A binder that pairs with the exposed edge of a protein's sheet has a chemical problem to solve: backbone hydrogen bonds line the partners up, but almost any strand can offer them. Recognition also depends on side chains, which here face a mix of greasy, polar and charged groups. The target is the small subunit of acetolactate synthase from Bacillota, or possibly one domain of it. Every structure and effect on binding described here comes from modeling, and none has been checked by experiment.

The target sequence: MDGIKQRIISILVSNQPGVLSRIAGLFSRRGYNIDALTVCATEDERYSRMTITVTAQPATVRQIVAQLEKQEDVIKVVGFDGSEVAYRELLLIKLAVSPAERSQIVDLCTLFKAKAIDINADSIMLELTGSPEKVDNFVKNLSVYTILEMARTGGAALERGGGSMAADVSAGEE

The starting minibinder, 63 residues long: DDDDETSVSVFAFDDDDDDDDDDDLYSLATVDNATEEEVADAFELADKLLENYSYVSISIRRR

Predicted starting complex, target first:
């Protein structure tokens, strides 16, 4: 299945109650598995940006985009192909570590540009932002330690370059 | 023994600027070995959280 990989869909939505459930319901009813969904504020308080990742073929993404365009809450939707998107996730990870192990973990954080955000006698909590690949690699390198708990967000995504989804919306709503 | 280990995490981030340095919240819930119902509950929780938070994220890792 050479065309199946994680795909990123960006959706500009109205700030209406229930928008997340309605969008998630569309995916569930059609059997599309969401890997992550993030809703963030935008520069325009009328709208939020919803970033969804799915593992799917390009044709499936086109179907998803077409279905999303029919939703009343959806102002604009774009599916991204390839490297023209910047996508970043947040990881919080808590480790059981001894004082002797802390310096090794600090060195690893320096290499990944991660932060130690909470330090206790026998535990440490780390924060990392980055691409899914960077986060995967960081977690893999921490697997030699005892992971107490881990939380990994979905990410935010914007298309690289100078274009804007919101500019098109403003021009079209007259 | 299927790889039926699904974990779901829900995050909300409070961007309320009441000059309070401690009002940032990075993680609200993580469920390991989540059932289909728990995944659906996570989406419902996230939808509710959008009423009070400017950032809400769900991450679902399936094996």

The binder's third strand runs along target residues Asp35 to Ala41. Its helix lies against the target helix bearing Leu20 and Ser21, while its Phe11 reaches target Ala151, Arg152 and Thr153. All swaps are in the binder, and each candidate is compared with the parent sequence, the best design up to that point.

What does arginine in place of Ser59 do? It is predicted to be helpful, and joins the parent sequence. On the pairing strand, serine hydrogen-bonds to the backbone of target Arg152 and touches Thr153. Arginine bonds to the backbone of Thr153 instead and reaches target Glu89 to form a salt bridge. That attraction plausibly outweighs the cost of lying against positively charged Arg152.

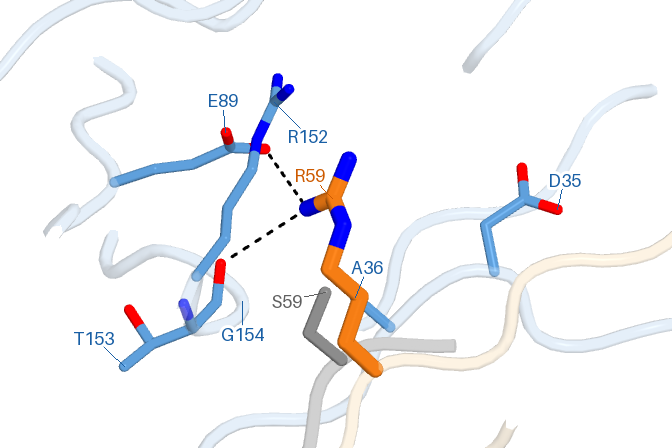
Arginine in place of Ser59 near target Glu89, Arg152 and Thr153, with the old side chain gray, the new one orange and target residues blue. In every panel, a dashed line is a polar contact in that particular model; the discussion ignores those that don't recur across predictions.

How does phenylalanine in place of Leu28 fare? The ranking is about level, so the parent sequence stands. Leucine, on the second strand, touches target Ala151, whereas the ring finds no lasting partner. Binder Leu25 picks up target Thr153, perhaps offsetting the loss.

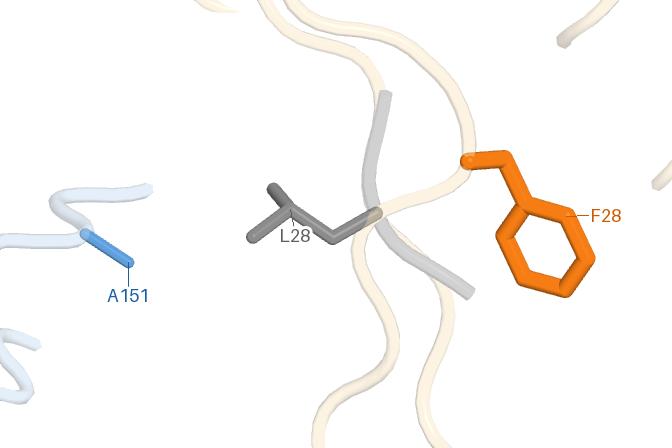
Phenylalanine in place of Leu28, with target Ala151.

What about proline in place of Ala34, lysine in place of Glu44 and aspartate in place of Ser54? This candidate comes out behind in the prediction and is dropped. Loop position 34 has no steady target contact either way, and helix position 44 only grazes target Ser21. Aspartate keeps the backbone bond to target Ala41 and nestles against it. These contacts don't explain the setback.

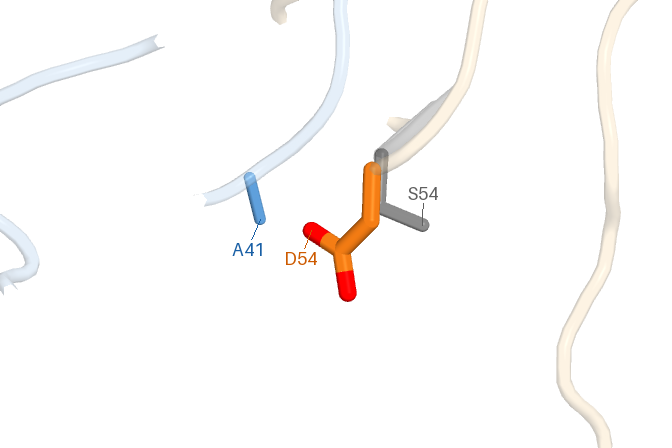
Aspartate in place of Ser54, beside target Ala41.

And aspartate in place of Ser54 with glycine in place of Asp23 and methionine in place of Tyr55? The trio ranks higher and is carried forward. Position 54 keeps its backbone bond, and loop position 23 makes no steady contact. On the pairing strand, methionine lies against target Thr38 and Cys40 as tyrosine did, without the hydrogen bond to Thr153. Binder Leu25 gains contact with target Thr153 as binder Leu28 leaves target Ala151. A flexible, nonpolar chain may suit the surface by Cys40, but no swap can claim sole credit.

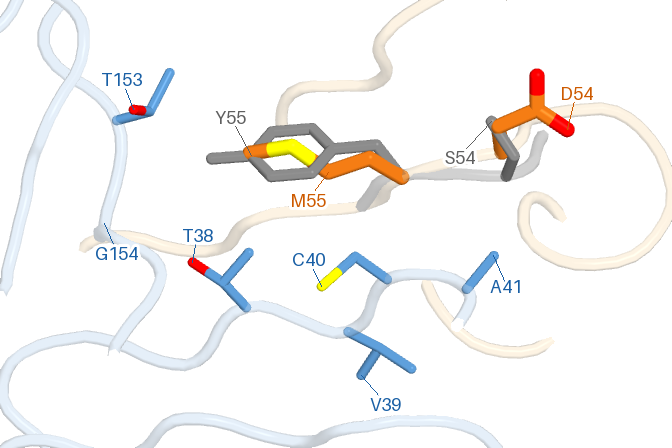
Methionine in place of Tyr55 and aspartate in place of Ser54, near target Thr38, Cys40, Ala41 and Thr153.

Does glycine in place of Asp22 matter? It is predicted to be harmless but no real help, and is not kept. Neither residue holds on to the target from this loop, so removing the charge probably changes little at the interface.

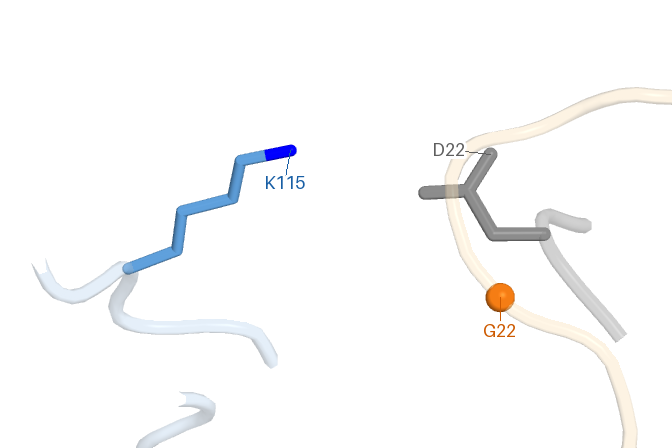
Glycine in place of Asp22, with target Lys115.

What happens with arginine in place of Ala46? It is expected to reduce affinity sharply and is discarded. Alanine's methyl group sits on the binder helix against target Leu20. With arginine, the modeling cannot settle on a reliable complex. A long, charged chain probably has too little room in this greasy spot.

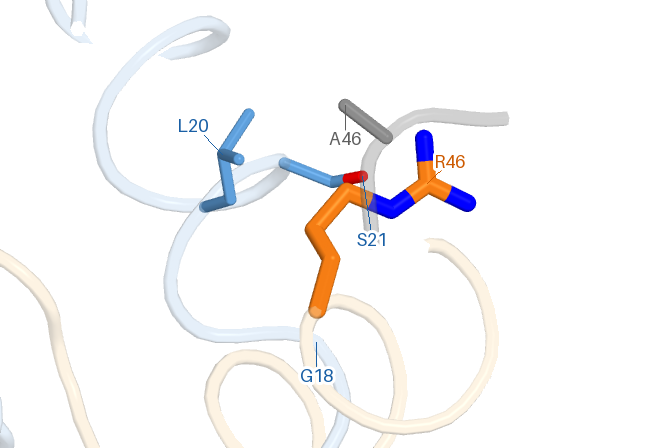
Arginine in place of Ala46, laid onto the earlier design's pose, near target Gly18, Leu20 and Ser21.

How about phenylalanine in place of Leu50, valine in place of Asp54 and tyrosine in place of Ser57? The candidate ranks far lower and is set aside. In the parent sequence, Leu50 rests on target Leu20 and Val39, Asp54 pairs with target Ala41, and Ser57 hydrogen-bonds to target Thr38 and the backbone of Gly154. No dependable binding arrangement emerges after the swaps. The rings may crowd these sites, though the blame cannot be divided.

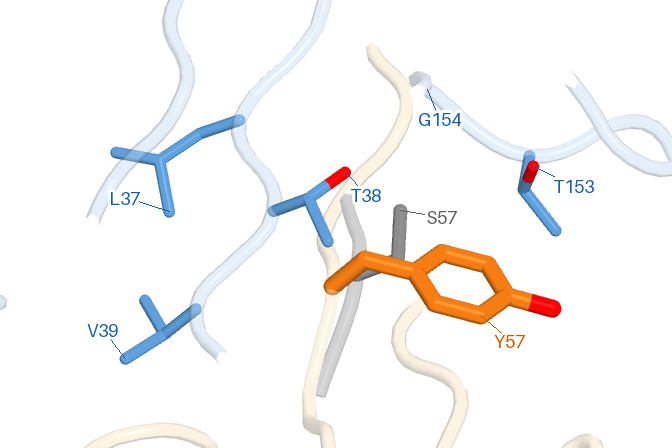
Tyrosine in place of Ser57, near target Thr38, Thr153 and Gly154.

What follows from tyrosine in place of Phe11 and glycine in place of Ala46? The pair is expected to enhance affinity, and both enter the parent sequence. Tyrosine keeps the ring's contacts with target Ala151, Arg152 and Thr153. Glycine only brushes target Leu20, while binder Phe43 loses touch with that leucine and binder Asp47 sits less snugly against target Ser21. The contacts offer no clear reason for the gain, and either swap could be responsible.

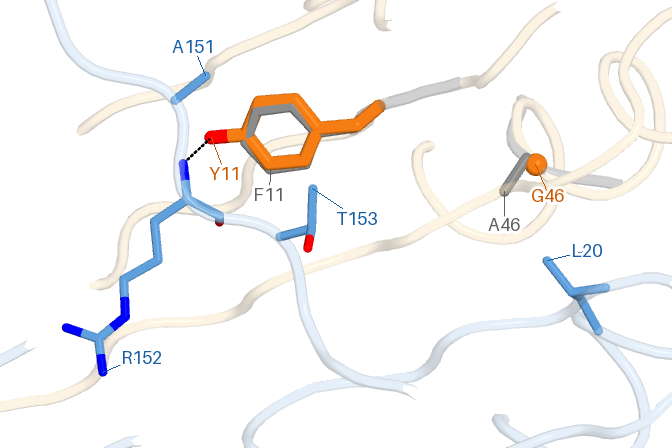
Tyrosine in place of Phe11 and glycine in place of Ala46, with target Leu20, Ala151, Arg152 and Thr153.

Where do aspartate in place of Glu44, serine in place of Leu50 and tyrosine in place of Arg59 lead? Together they are predicted to be harmful, and none is kept. Asp44 gains a hydrogen bond to target Ser21, but binder Asp47 loses one there and bonds to the backbone of target Gly18. Serine gives up leucine's nonpolar contact with target Leu20 and Val39. Tyrosine lies against target Arg152 and Thr153 but cannot form the salt bridge with Glu89. Either of these last two losses could account for the decline.

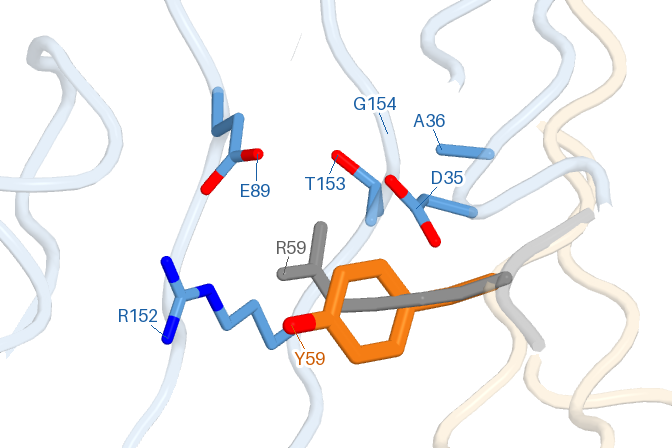
Tyrosine in place of Arg59, near target Glu89, Arg152 and Thr153.

Does arginine in place of Tyr26 make a difference? The prediction is essentially unchanged, and tyrosine stays. Neither side chain engages the target from this second-strand position, which may be why such different chemistries rank alike.

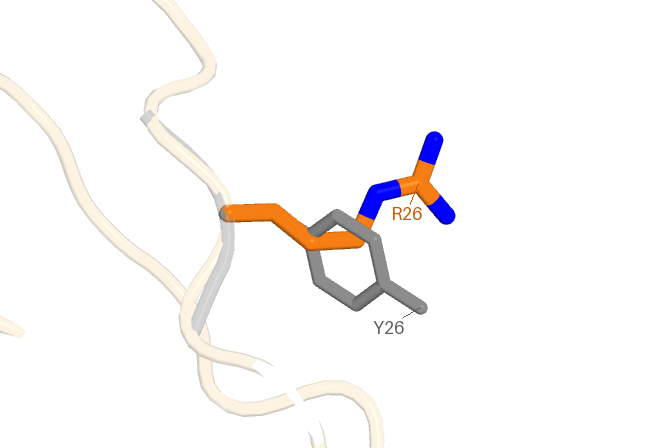
Arginine in place of Tyr26, with no target residue close enough to draw.

What comes of methionine in place of Phe13, phenylalanine in place of Leu28 and proline in place of Ala34? This candidate comes out ahead in the prediction and becomes the parent sequence. Methionine, on the first strand, just reaches target Leu90, where phenylalanine had no steady contact. Positions 28 and 34 have no lasting target partner before or after. So faint a touch hardly explains the gain, and effects on the binder's own fold may contribute.

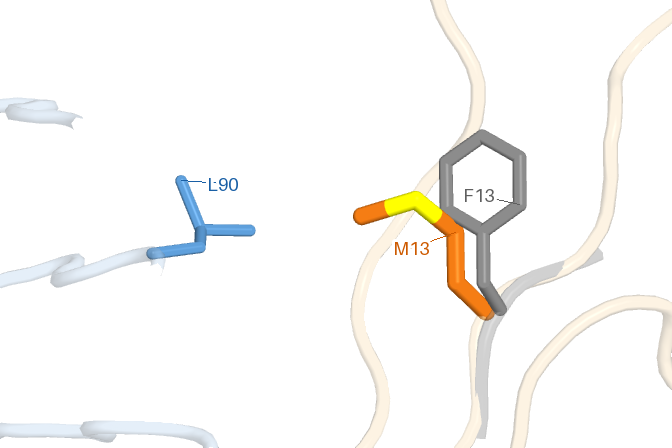
Methionine in place of Phe13, near target Leu90.

What of aspartate in place of Tyr11, methionine in place of Val56 and aspartate in place of Arg59? They are predicted to be very harmful and go no further. The modeled complex is too uncertain for new contacts to be read. The swaps remove the ring that covers target Ala151 to Thr153, alter the residue paired with target Val39, and turn the positive partner of target Glu89 negative. Any of these could contribute.

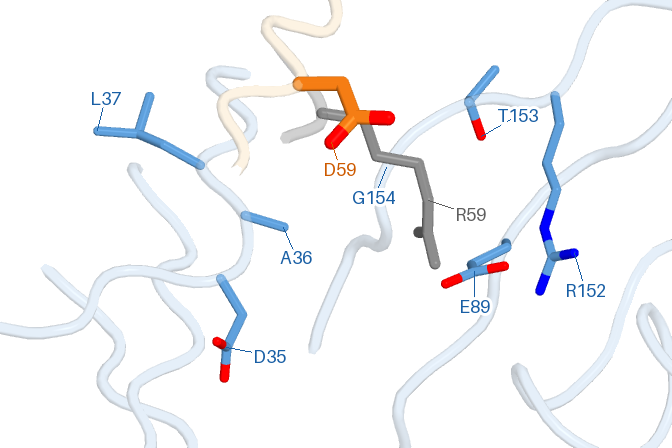
Aspartate in place of Arg59, near target Asp35, Glu89 and Arg152.

Do lysine in place of Asp4 and glycine in place of Asp22 shift anything? The candidate ranks about even with the parent sequence, which is retained. Both loop positions lack steady target contacts before and after, so their charge seems to count for little.

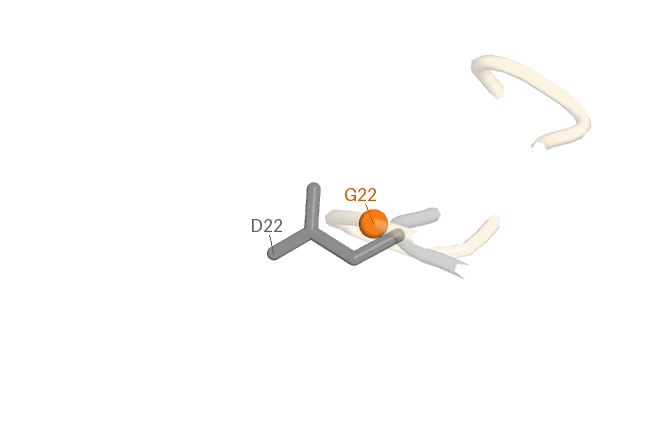
Glycine in place of Asp22, with no target residue within drawing range.

And lysine in place of Asp4 on its own? Expected affinity stays much the same, and the swap is left out. The reversed charge again finds no partner on the target.

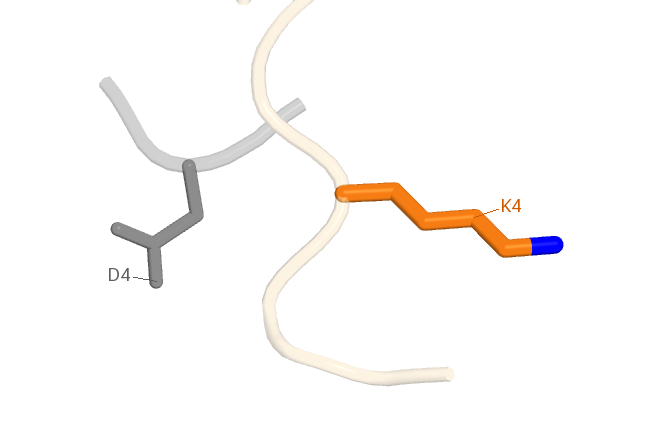
Lysine in place of Asp4, with the old binder laid onto the new pose and no target residue near enough to show.

What if methionine in place of Val56 and aspartate in place of Arg59 come without a swap at Tyr11? The pair falls far behind in the prediction and is not adopted. Methionine keeps the backbone bond to target Val39 and adds contact with it and Leu20. Aspartate loses the Glu89 salt bridge and the Thr153 backbone bond, only skimming target Asp35, Ala36 and Arg152. Binder Arg61 now sits by the like charge of target Arg152, and binder Arg62 releases target Asn33 and Ile34. An acid near the target's acids is the likelier culprit, although methionine is not cleared.

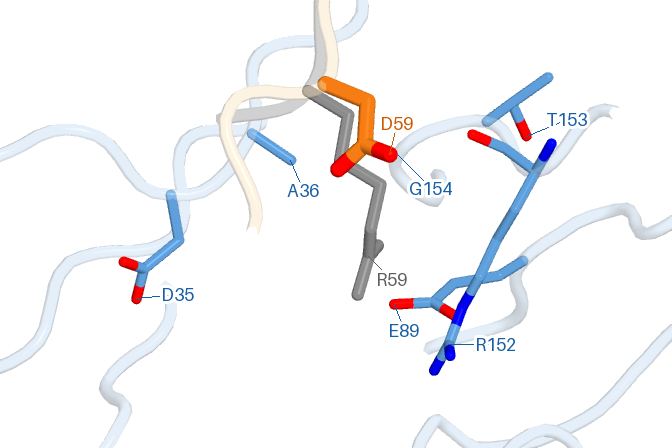
Aspartate in place of Arg59, with target Asp35, Ala36, Glu89 and Arg152.

How do methionine in place of Phe43 and isoleucine in place of Gly46 compare? They rank lower, leaving the parent sequence as it is. Phenylalanine fits against target Ala24, Ile34 and Leu37; methionine keeps Ala24 but trades the others for target Ser28 and a backbone hydrogen bond to Ser21. Isoleucine makes only glancing contacts around target Leu20, and binder Asp47 loses its bonds to the backbone of target Val19 and Leu20. Losing the ring, adding bulk at 46, or both may unseat the helix.

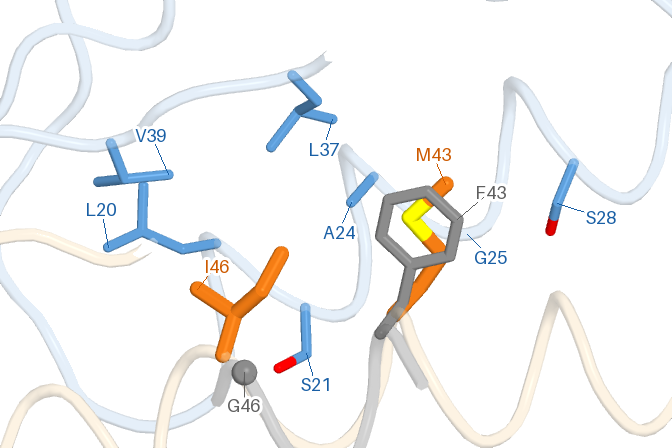
Methionine in place of Phe43 and isoleucine in place of Gly46, near target Leu20, Ser21, Ala24, Ser28 and Leu37.

The best design overall is therefore the candidate that introduced Met13, Phe28 and Pro34, and it also carries Tyr11, Gly23, Gly46, Asp54, Met55 and Arg59. It ranks far higher than the start, with a confidently modeled interface.

Its sequence: DDDDETSVSVYAMDDDDDDDDDGDLYSFATVDNPTEEEVADAFELGDKLLENYDMVSIRIRRR

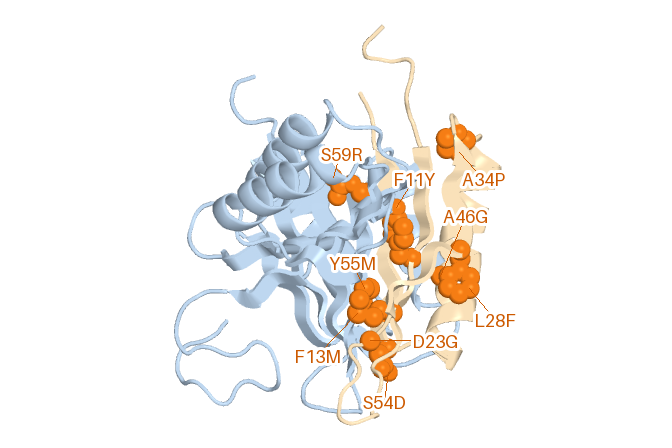
The final complex, with the target pale blue, the binder pale orange and side chains that differ from the start as orange spheres.

The predictions favor a binder whose positions 54, 56, 58 and 60 pair through the backbone with target Ala41, Val39, Leu37 and Asp35. Along that strand they favor a long, positive side chain at 59 for target Glu89, the only gain traced to a single swap. Evidence from combined swaps points to keeping a small hydrogen-bonding residue at 57 and an aromatic ring at 11.

On the binder helix, the favored pattern is phenylalanine at 43 against target Ala24, Ile34 and Leu37, leucine at 50 against target Leu20 and Val39, and glycine or alanine at 46. Binder Asp47, never varied, bonds to the backbone at the start of the target helix, a natural site for a negative charge. The predictions argue against bulk at 46 and, less directly, against an acid at 59 or stripping the nonpolar side chain from 50, while the swaps tried at 4, 22 and 26 offer little either way.